Interviewer: The target is a polyketide cyclase from Kribbella, possibly a single domain of it: MTAHQTFTVRHVLEVPPAQVFWAFADPAAKAAWSLGPADWKPHYELDLRVGGHEIFSGGPPGGEVHTIEARYLDVVADERIIYAYDVRVDDTRAVAALATIQFTPTPPGTTITWTEQAAFLHDGDHSLFQRHLRNVVRSLARYLAPA

The starting nanobody, numbered sequentially along its chain, is: QVQLVESGGGLVQAGGSLRLSCAASGRISDRDAMGWFRQAPGKEREIVGAIFGSLGKTYYADSVRGRVTISRDYAQNTVYLQMNSLKPEDTAVYYCAAIIVRKIPGSGATRVTWYWGQGTQVTVSS

Backbone model:
């Protein structure tokens, strides 16, 4: 059964749009705030440009391997990122999605609006997907917070 | 390949201070990040703090904010964690980590690799 959901997380960040965009563009930063537990030793590749790819593969030792492959469809510096991706768990595709991330100036900071449009390719409780997005945005906010 | 060696752990009284060091072998650039994680008995590994070279940004977990300071010596490839006002709940194995950024040859993509030290024990007695 295929189920579809659209949900949006909106959050005010305490830094200007260029600094928020940098957190997505800098590979070390992106890995630090956006990836799961670091002891998973994930494989990660980033090419933030239209037509570029982002690849994550990892999981708990001895457990299921999660693979996320994304292709960037739109990248406007300091303003917007759009990408399509899928999530596989042990080579079984579980999610196909479009992500739209907008950075709106709200001086002295930025409002990030992160919208996910997802197709879930199996039955189950899909509320974890929305909770994960909120946790990721919270992690980004903490990473960007002033010292 | 990057190897990380932690030092400076040990037994300390509550309220005391310790300075942990992590020396890296291999090339680490100013685009790379270094940081500290800890794992207490029966708990998941958690970040303590990190330093990112490209913006000089430091990041600290709420549980230690105001009590720890991360600094980096780029010439010595070493990161330090100064911990003050230590509490028994700070007892854990502390791990140094590096996030290493390398361009993939013949590609526009960048590969990110995590490296870990073997850890150093910090024990805070009451």
């Amino acid at each position: 059964m295929t189920a579809h959901q659209t949900f949006t997380v909106r959050h005010v960040l305490e830094v200007p749009p260029a600094q928020v965009f940098w957190a997505f563009a800098d590979p070390a930063a992106k890995a630090a705030w956006s990836l799961g537990p670091a002891d998973w030793k994930p494989h990660y590749e980033l090419d933030l440009r239209v037509g570029g790819h982002e690849i994550f593969s990892g999981g708990p030792p001895g457990g299921e391997v999660h693979t996320i492959e994304a292709r960037y469809l739109d990248v406007v510096a300091d303003e917007r990122i759009i990408y399509a991706y899928d999530v596989r768990v042990d080579d079984t595709r579980a999610v196909a999605a479009l992500a739209t991330i907008q950075f709106t100036p709200t001086p002295p900071g930025t409002t990030i609006t992160w919208t996910e449009q997802a197709a879930f390719l199996h039955d189950g409780d899909h509320s974890l997907f929305q909770r994960h997005l909120r946790n990721v945005v919270r992690s980004l906010a903490r990473y960007l917070a002033p010292a | 390949q990057v190897q990380l060696v932690e030092s400076g752990g040990g037994l300390v009284q509550a309220g005391g201070s310790l300075r942990l060091s992590c020396a890296a072998s291999g090339r680490i650039s100013d685009r790379d990040a270094m940081g500290w994680f800890r794992q207490a008995p029966g708990k998941e590994r958690e970040i303590v703090g990190a330093i990112f070279g490209s913006l000089g940004k430091t990041y600290y977990a709420d549980s230690v904010r105001g009590r720890v300071t991360i600094s980096r010596d780029y010439a010595q490839n070493t990161v330090y964690l100064q911990m003050n006002s230590l509490k028994p709940e700070d007892t854990a194995v502390y791990y140094c980590a590096a996030i290493i950024v390398r361009k993939i040859p013949g590609s526009g993509a960048t590969r990110v690799t995590w490296y870990w030290g073997q850890g150093t024990q910090v024990t805070v007695s009451s």

Where does it sit?

Designer: Its CDR2 lies against target helices bearing Trp22, Ala28 and Tyr143, while CDR3 follows the target strand from His43 to Leu46. All structures and binding effects here are computed, not measured. Each variant is compared with the baseline, the best design so far.

Interviewer: What does K57H/G108S do?

Designer: Predicted binding is greatly improved, making this the baseline. In CDR2, Lys57 rested against target Leu144; histidine lies against Trp22 and hydrogen-bonds to the Tyr143 backbone. In CDR3, Gly108 only grazed the target, whereas serine hydrogen-bonds to Asp47 and Arg49. Either substitution, or both, could account for the gain.

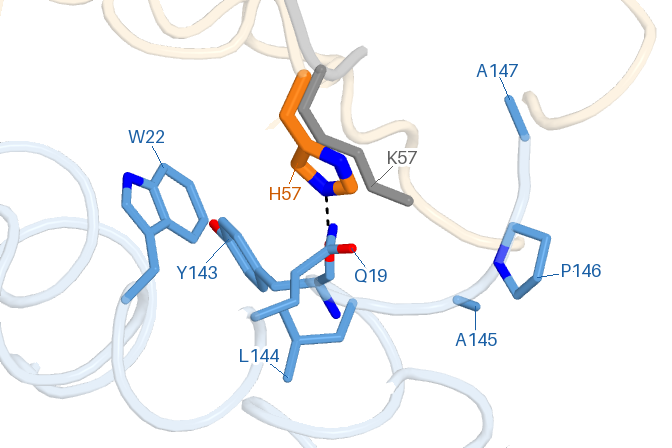
K57H near Trp22, Tyr143 and Leu144, with old side chains gray, new ones orange and target residues blue. These views use one predicted model apiece and draw its polar contacts as dashes; a bond that most other predictions lack is treated as absent in the text.

Interviewer: And G53P/L55M, both in CDR2?

Designer: It scores below the baseline. Methionine meets target Trp22 as leucine did, and position 53 has no lasting contact either way. Proline may constrain the loop, though the local contacts don't explain the decline.

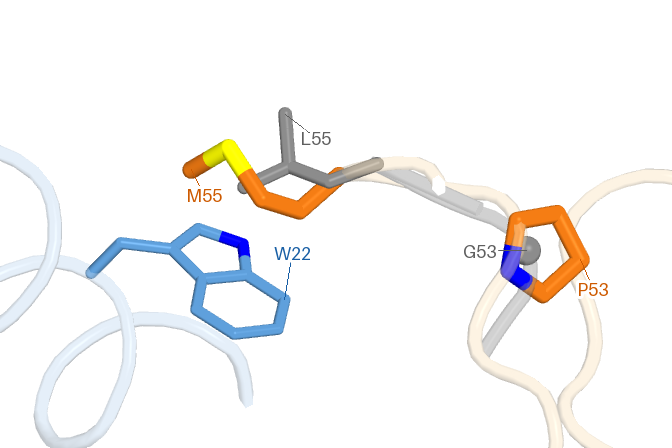
G53P/L55M with target Trp22.

Interviewer: What about V101T/S108L?

Designer: The calculation strongly disfavors it. In CDR3, threonine keeps valine's contacts with target Pro27 and Ala28, but puts a hydroxyl against nonpolar groups. Leu108 touches Arg49 yet cannot make serine's hydrogen bonds, a plausible cost.

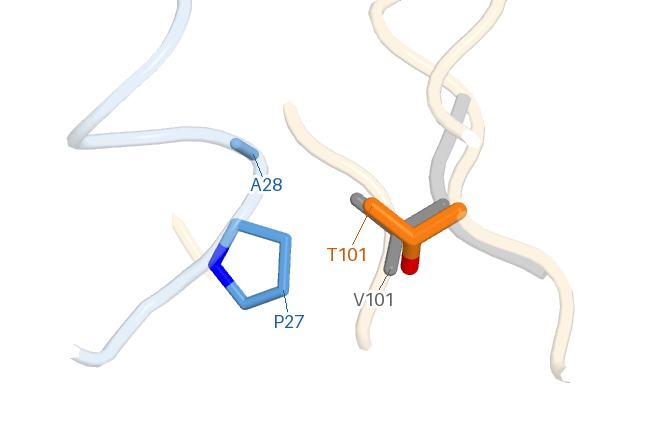
V101T with target Pro27 and Ala28.

Interviewer: How does H57W/V112F fare?

Designer: It is much less likely to bind, by the model, and no reliable pose emerges. Val112 in CDR3 nestled against target Pro27 and Tyr44, where phenylalanine may be too bulky. Tryptophan could likewise crowd His57's place beside Trp22.

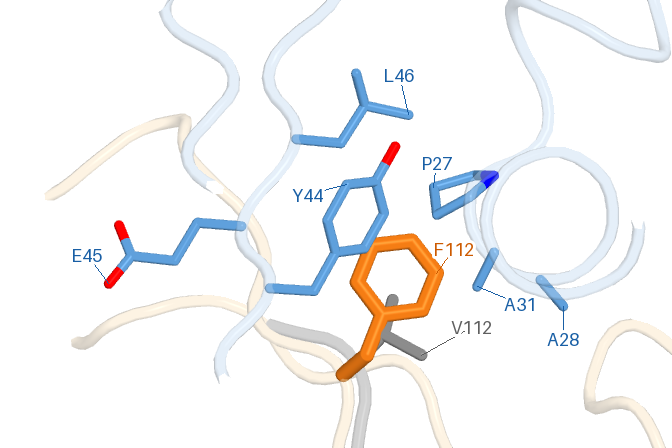
V112F with target Pro27, Ala31 and Tyr44.

Interviewer: Take R31I/V112P.

Designer: This pair is predicted to weaken binding greatly, leaving the pose uncertain. Arg31 in CDR1 only brushed target Ala28, but Val112 hydrogen-bonded to Tyr44, backbone to backbone. Proline lacks an amide hydrogen and probably disrupts that pairing.

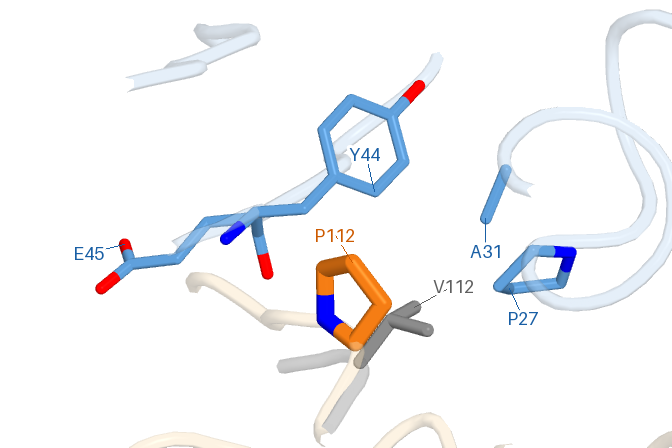
V112P laid onto the earlier pose, with target Pro27 and Tyr44.

Interviewer: What happens with R31K/A109G?

Designer: Predicted binding is essentially unchanged, so the baseline stays. Lysine preserves the charge and the glancing contact with target Ala28. Glycine in CDR3 loosens alanine's contact with Asp47, suggesting that methyl group is dispensable.

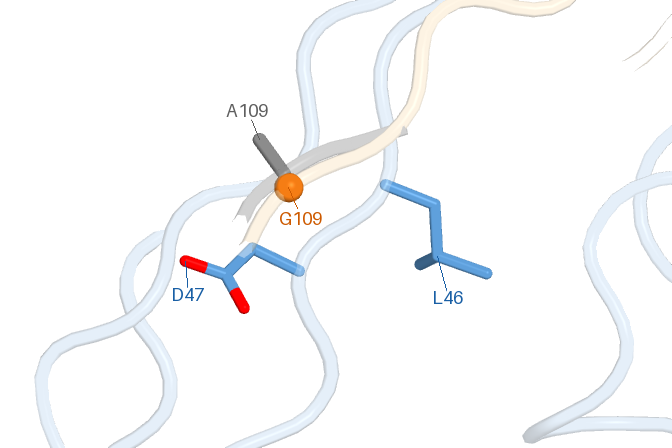
A109G with target Leu46 and Asp47.

Interviewer: And F52Y/I104N?

Designer: It scores far below the baseline, without a dependable pose. Phe52 in CDR2 covered target Ala28, Ala29, Ala32 and Tyr143, a largely nonpolar patch where an added hydroxyl may fit poorly. Asparagine also replaces the CDR3 isoleucine that leaned on Glu45, so the cause is unresolved.

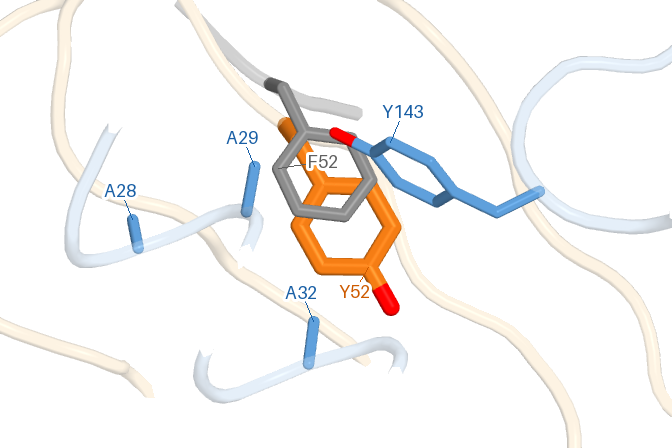
F52Y with target Ala28, Ala29, Ala32 and Tyr143.

Interviewer: What does the model make of S54N/S108R?

Designer: Predicted binding is sharply reduced. Ser54 in CDR2 hydrogen-bonded to target Trp22 and Asp26; asparagine, though polar, holds no stable contact. Arg108 loses serine's hydrogen bonds too, and brings positive charge beside target Arg49, which probably repels it.

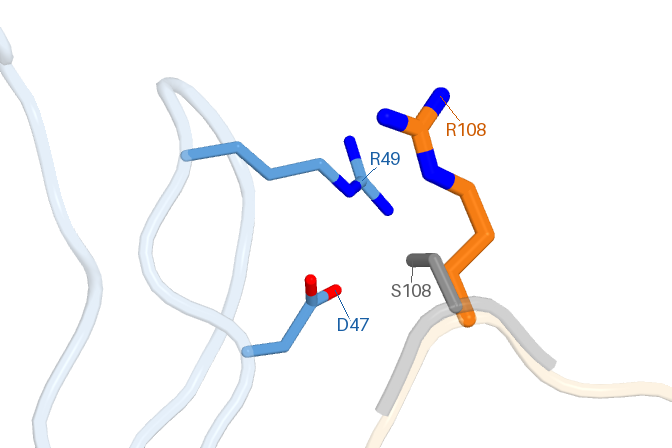
S108R with target Asp47 and Arg49.

Interviewer: How about A33R/F52L?

Designer: It is heavily disfavored by the calculation, and its placement is uncertain. Leucine may cover the target's alanine patch less fully than Phe52's flat ring. Ala33 in CDR1 sat just within reach of target Ala28, perhaps leaving no room for arginine.

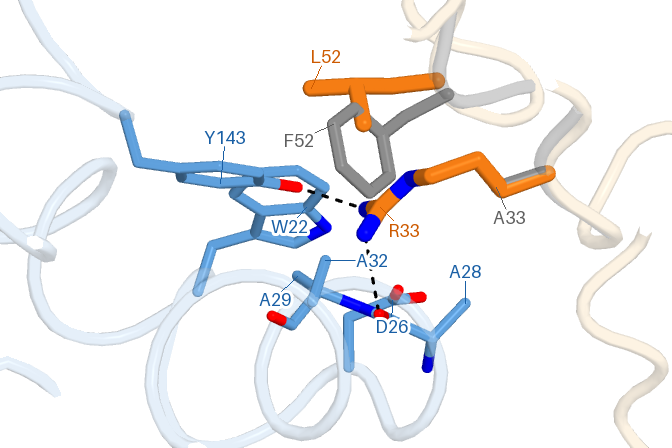
A33R/F52L with target Ala28, Ala29, Ala32 and Tyr143.

Interviewer: What comes of S54M/A109D?

Designer: The model rates it far less likely to bind and finds no trustworthy pose. Methionine cannot reproduce Ser54's hydrogen bonds, while aspartate puts negative charge where Ala109 touched target Asp47. Both are plausible liabilities.

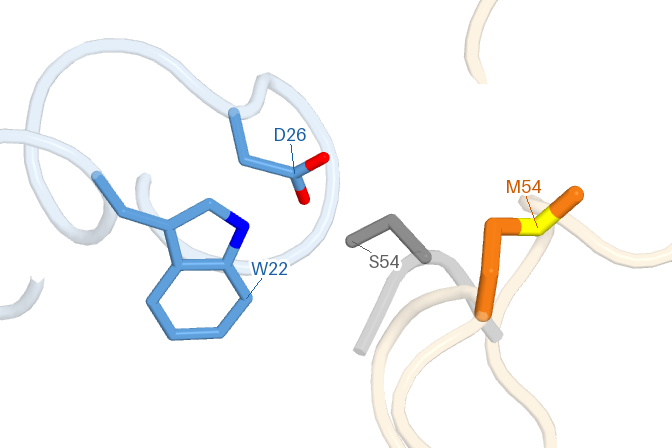
S54M laid onto the earlier pose, with target Trp22 and Asp26.

Interviewer: And T58S/S108A?

Designer: Predicted binding drops steeply. Position 58 in CDR2 gives up only a faint contact with target Ala147. Ala108 stays near Asp47 and Arg49 without hydrogen-bonding to them, so the missing hydroxyl is the likelier cause.

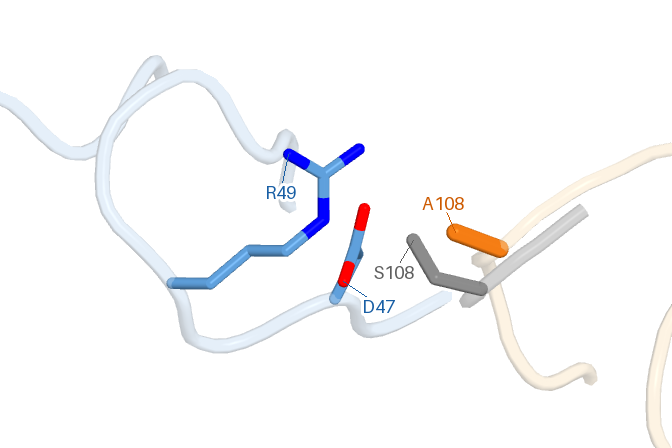
S108A with target Asp47 and Arg49.

Interviewer: Where does S108N/V112I land?

Designer: Far below the baseline in the calculation. Ile112 retains valine's contacts and backbone bond to target Tyr44, and also reaches Ala31. Asn108, however, only skims Asp47 and Arg49, suggesting that polarity needs serine's geometry here. Binder Phe37 and Trp114 also lose contact with target Ala38.

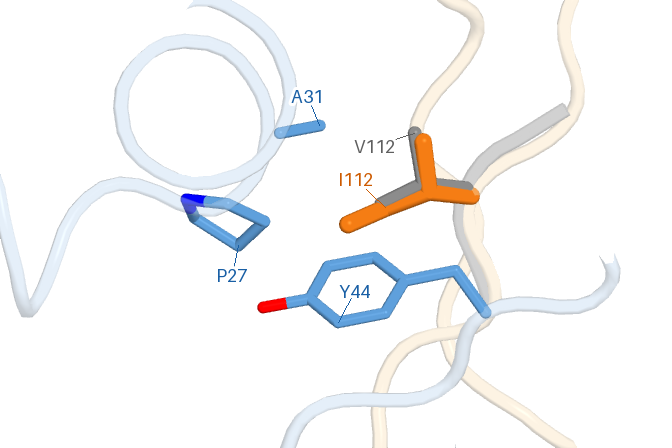
V112I with target Pro27, Ala31 and Tyr44.

Interviewer: What about S54G/T110G?

Designer: It is predicted to weaken binding severely, with no convincing pose. Gly54 lacks serine's hydroxyl. Thr110 in CDR3 rested on target Pro27 and paired with the Leu46 backbone; glycine could still make that bond, but removes the side chain and may loosen the loop.

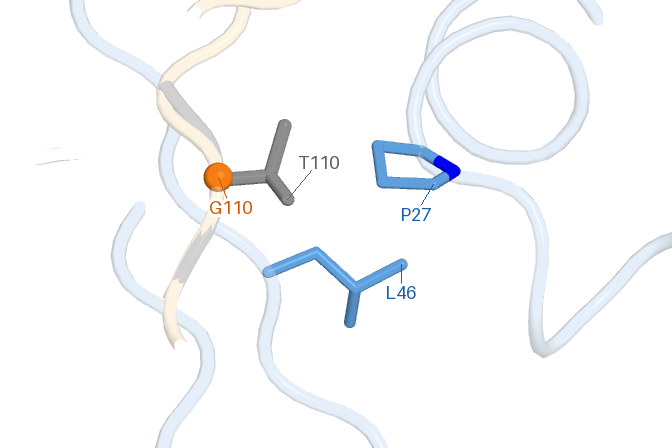
T110G with target Pro27 and Leu46.

Interviewer: And R31L/S54G?

Designer: The calculation disfavors it by a wide margin. Neither new residue maintains a contact, and binder Phe52 slips off target Ala28. Every variant replacing Ser54 fares poorly, which implicates its bonds to Trp22 and Asp26, though each carries a second substitution.

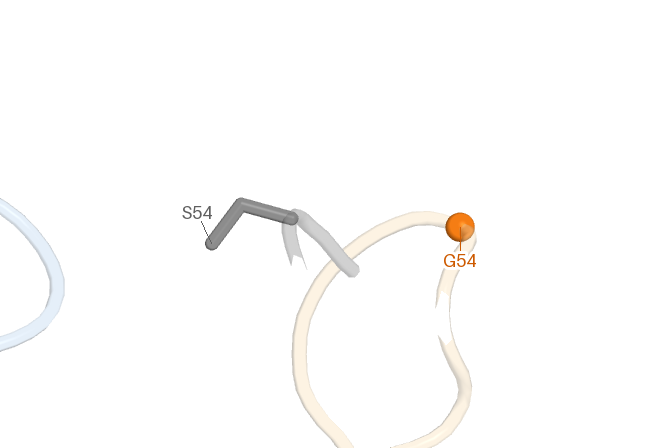
S54G, with the old binder laid onto the new pose and no target residue close enough to draw.

Interviewer: What does G56D/V101A do?

Designer: It is predicted to strengthen binding and becomes the baseline. Position 56 in CDR2 has no persistent contact before or after, and Ala101 only grazes target Pro27, where valine sat against Pro27 and Ala28. The contacts don't explain the gain, and neither substitution can take sole credit.

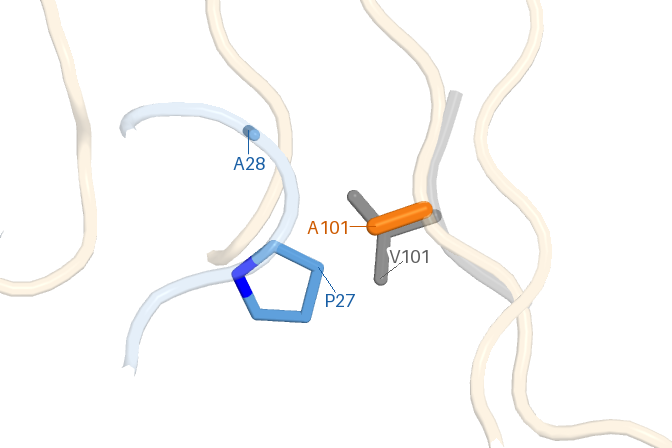
V101A with target Pro27 and Ala28.

Interviewer: Which design is best overall?

Designer: The one carrying K57H/G108S/G56D/V101A, which scores far above the start and has a confidently modelled interface: QVQLVESGGGLVQAGGSLRLSCAASGRISDRDAMGWFRQAPGKEREIVGAIFGSLDHTYYADSVRGRVTISRDYAQNTVYLQMNSLKPEDTAVYYCAAIIARKIPGSSATRVTWYWGQGTQVTVSS

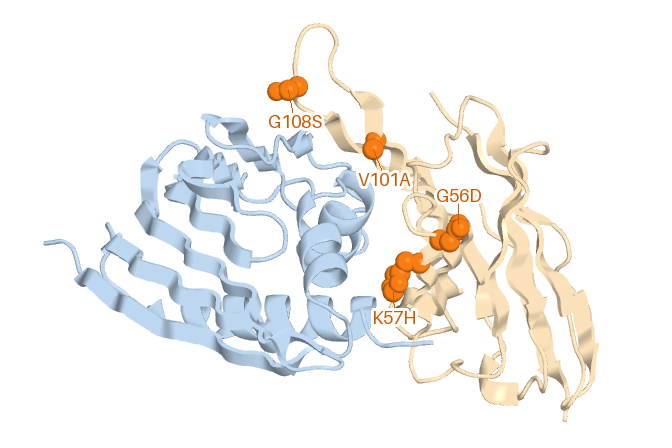
The final complex, with target pale blue, binder pale orange and side chains differing from the start as orange spheres.

Interviewer: So what does this target want from a binder?

Designer: In CDR2, the predictions favor phenylalanine at 52 over the target's alanine patch and Tyr143, serine at 54 bonding to Trp22 and Asp26, and histidine at 57 against Trp22, bonding to Gln19 and the Tyr143 backbone.

In CDR3, they favor Thr110 and a compact nonpolar Val112 pairing with the backbone of target Leu46 and Tyr44, with Arg111 forming a salt bridge to Glu45 between them. Position 108 suits serine, whose small hydroxyl side chain reaches both Asp47 and Arg49. Alanine suffices at 101.

The predictions argue against replacing either serine or Phe52, putting proline or an aromatic ring at 112, and placing like charges beside target Asp47 or Arg49. Because substitutions come in pairs, each of these preferences remains an inference.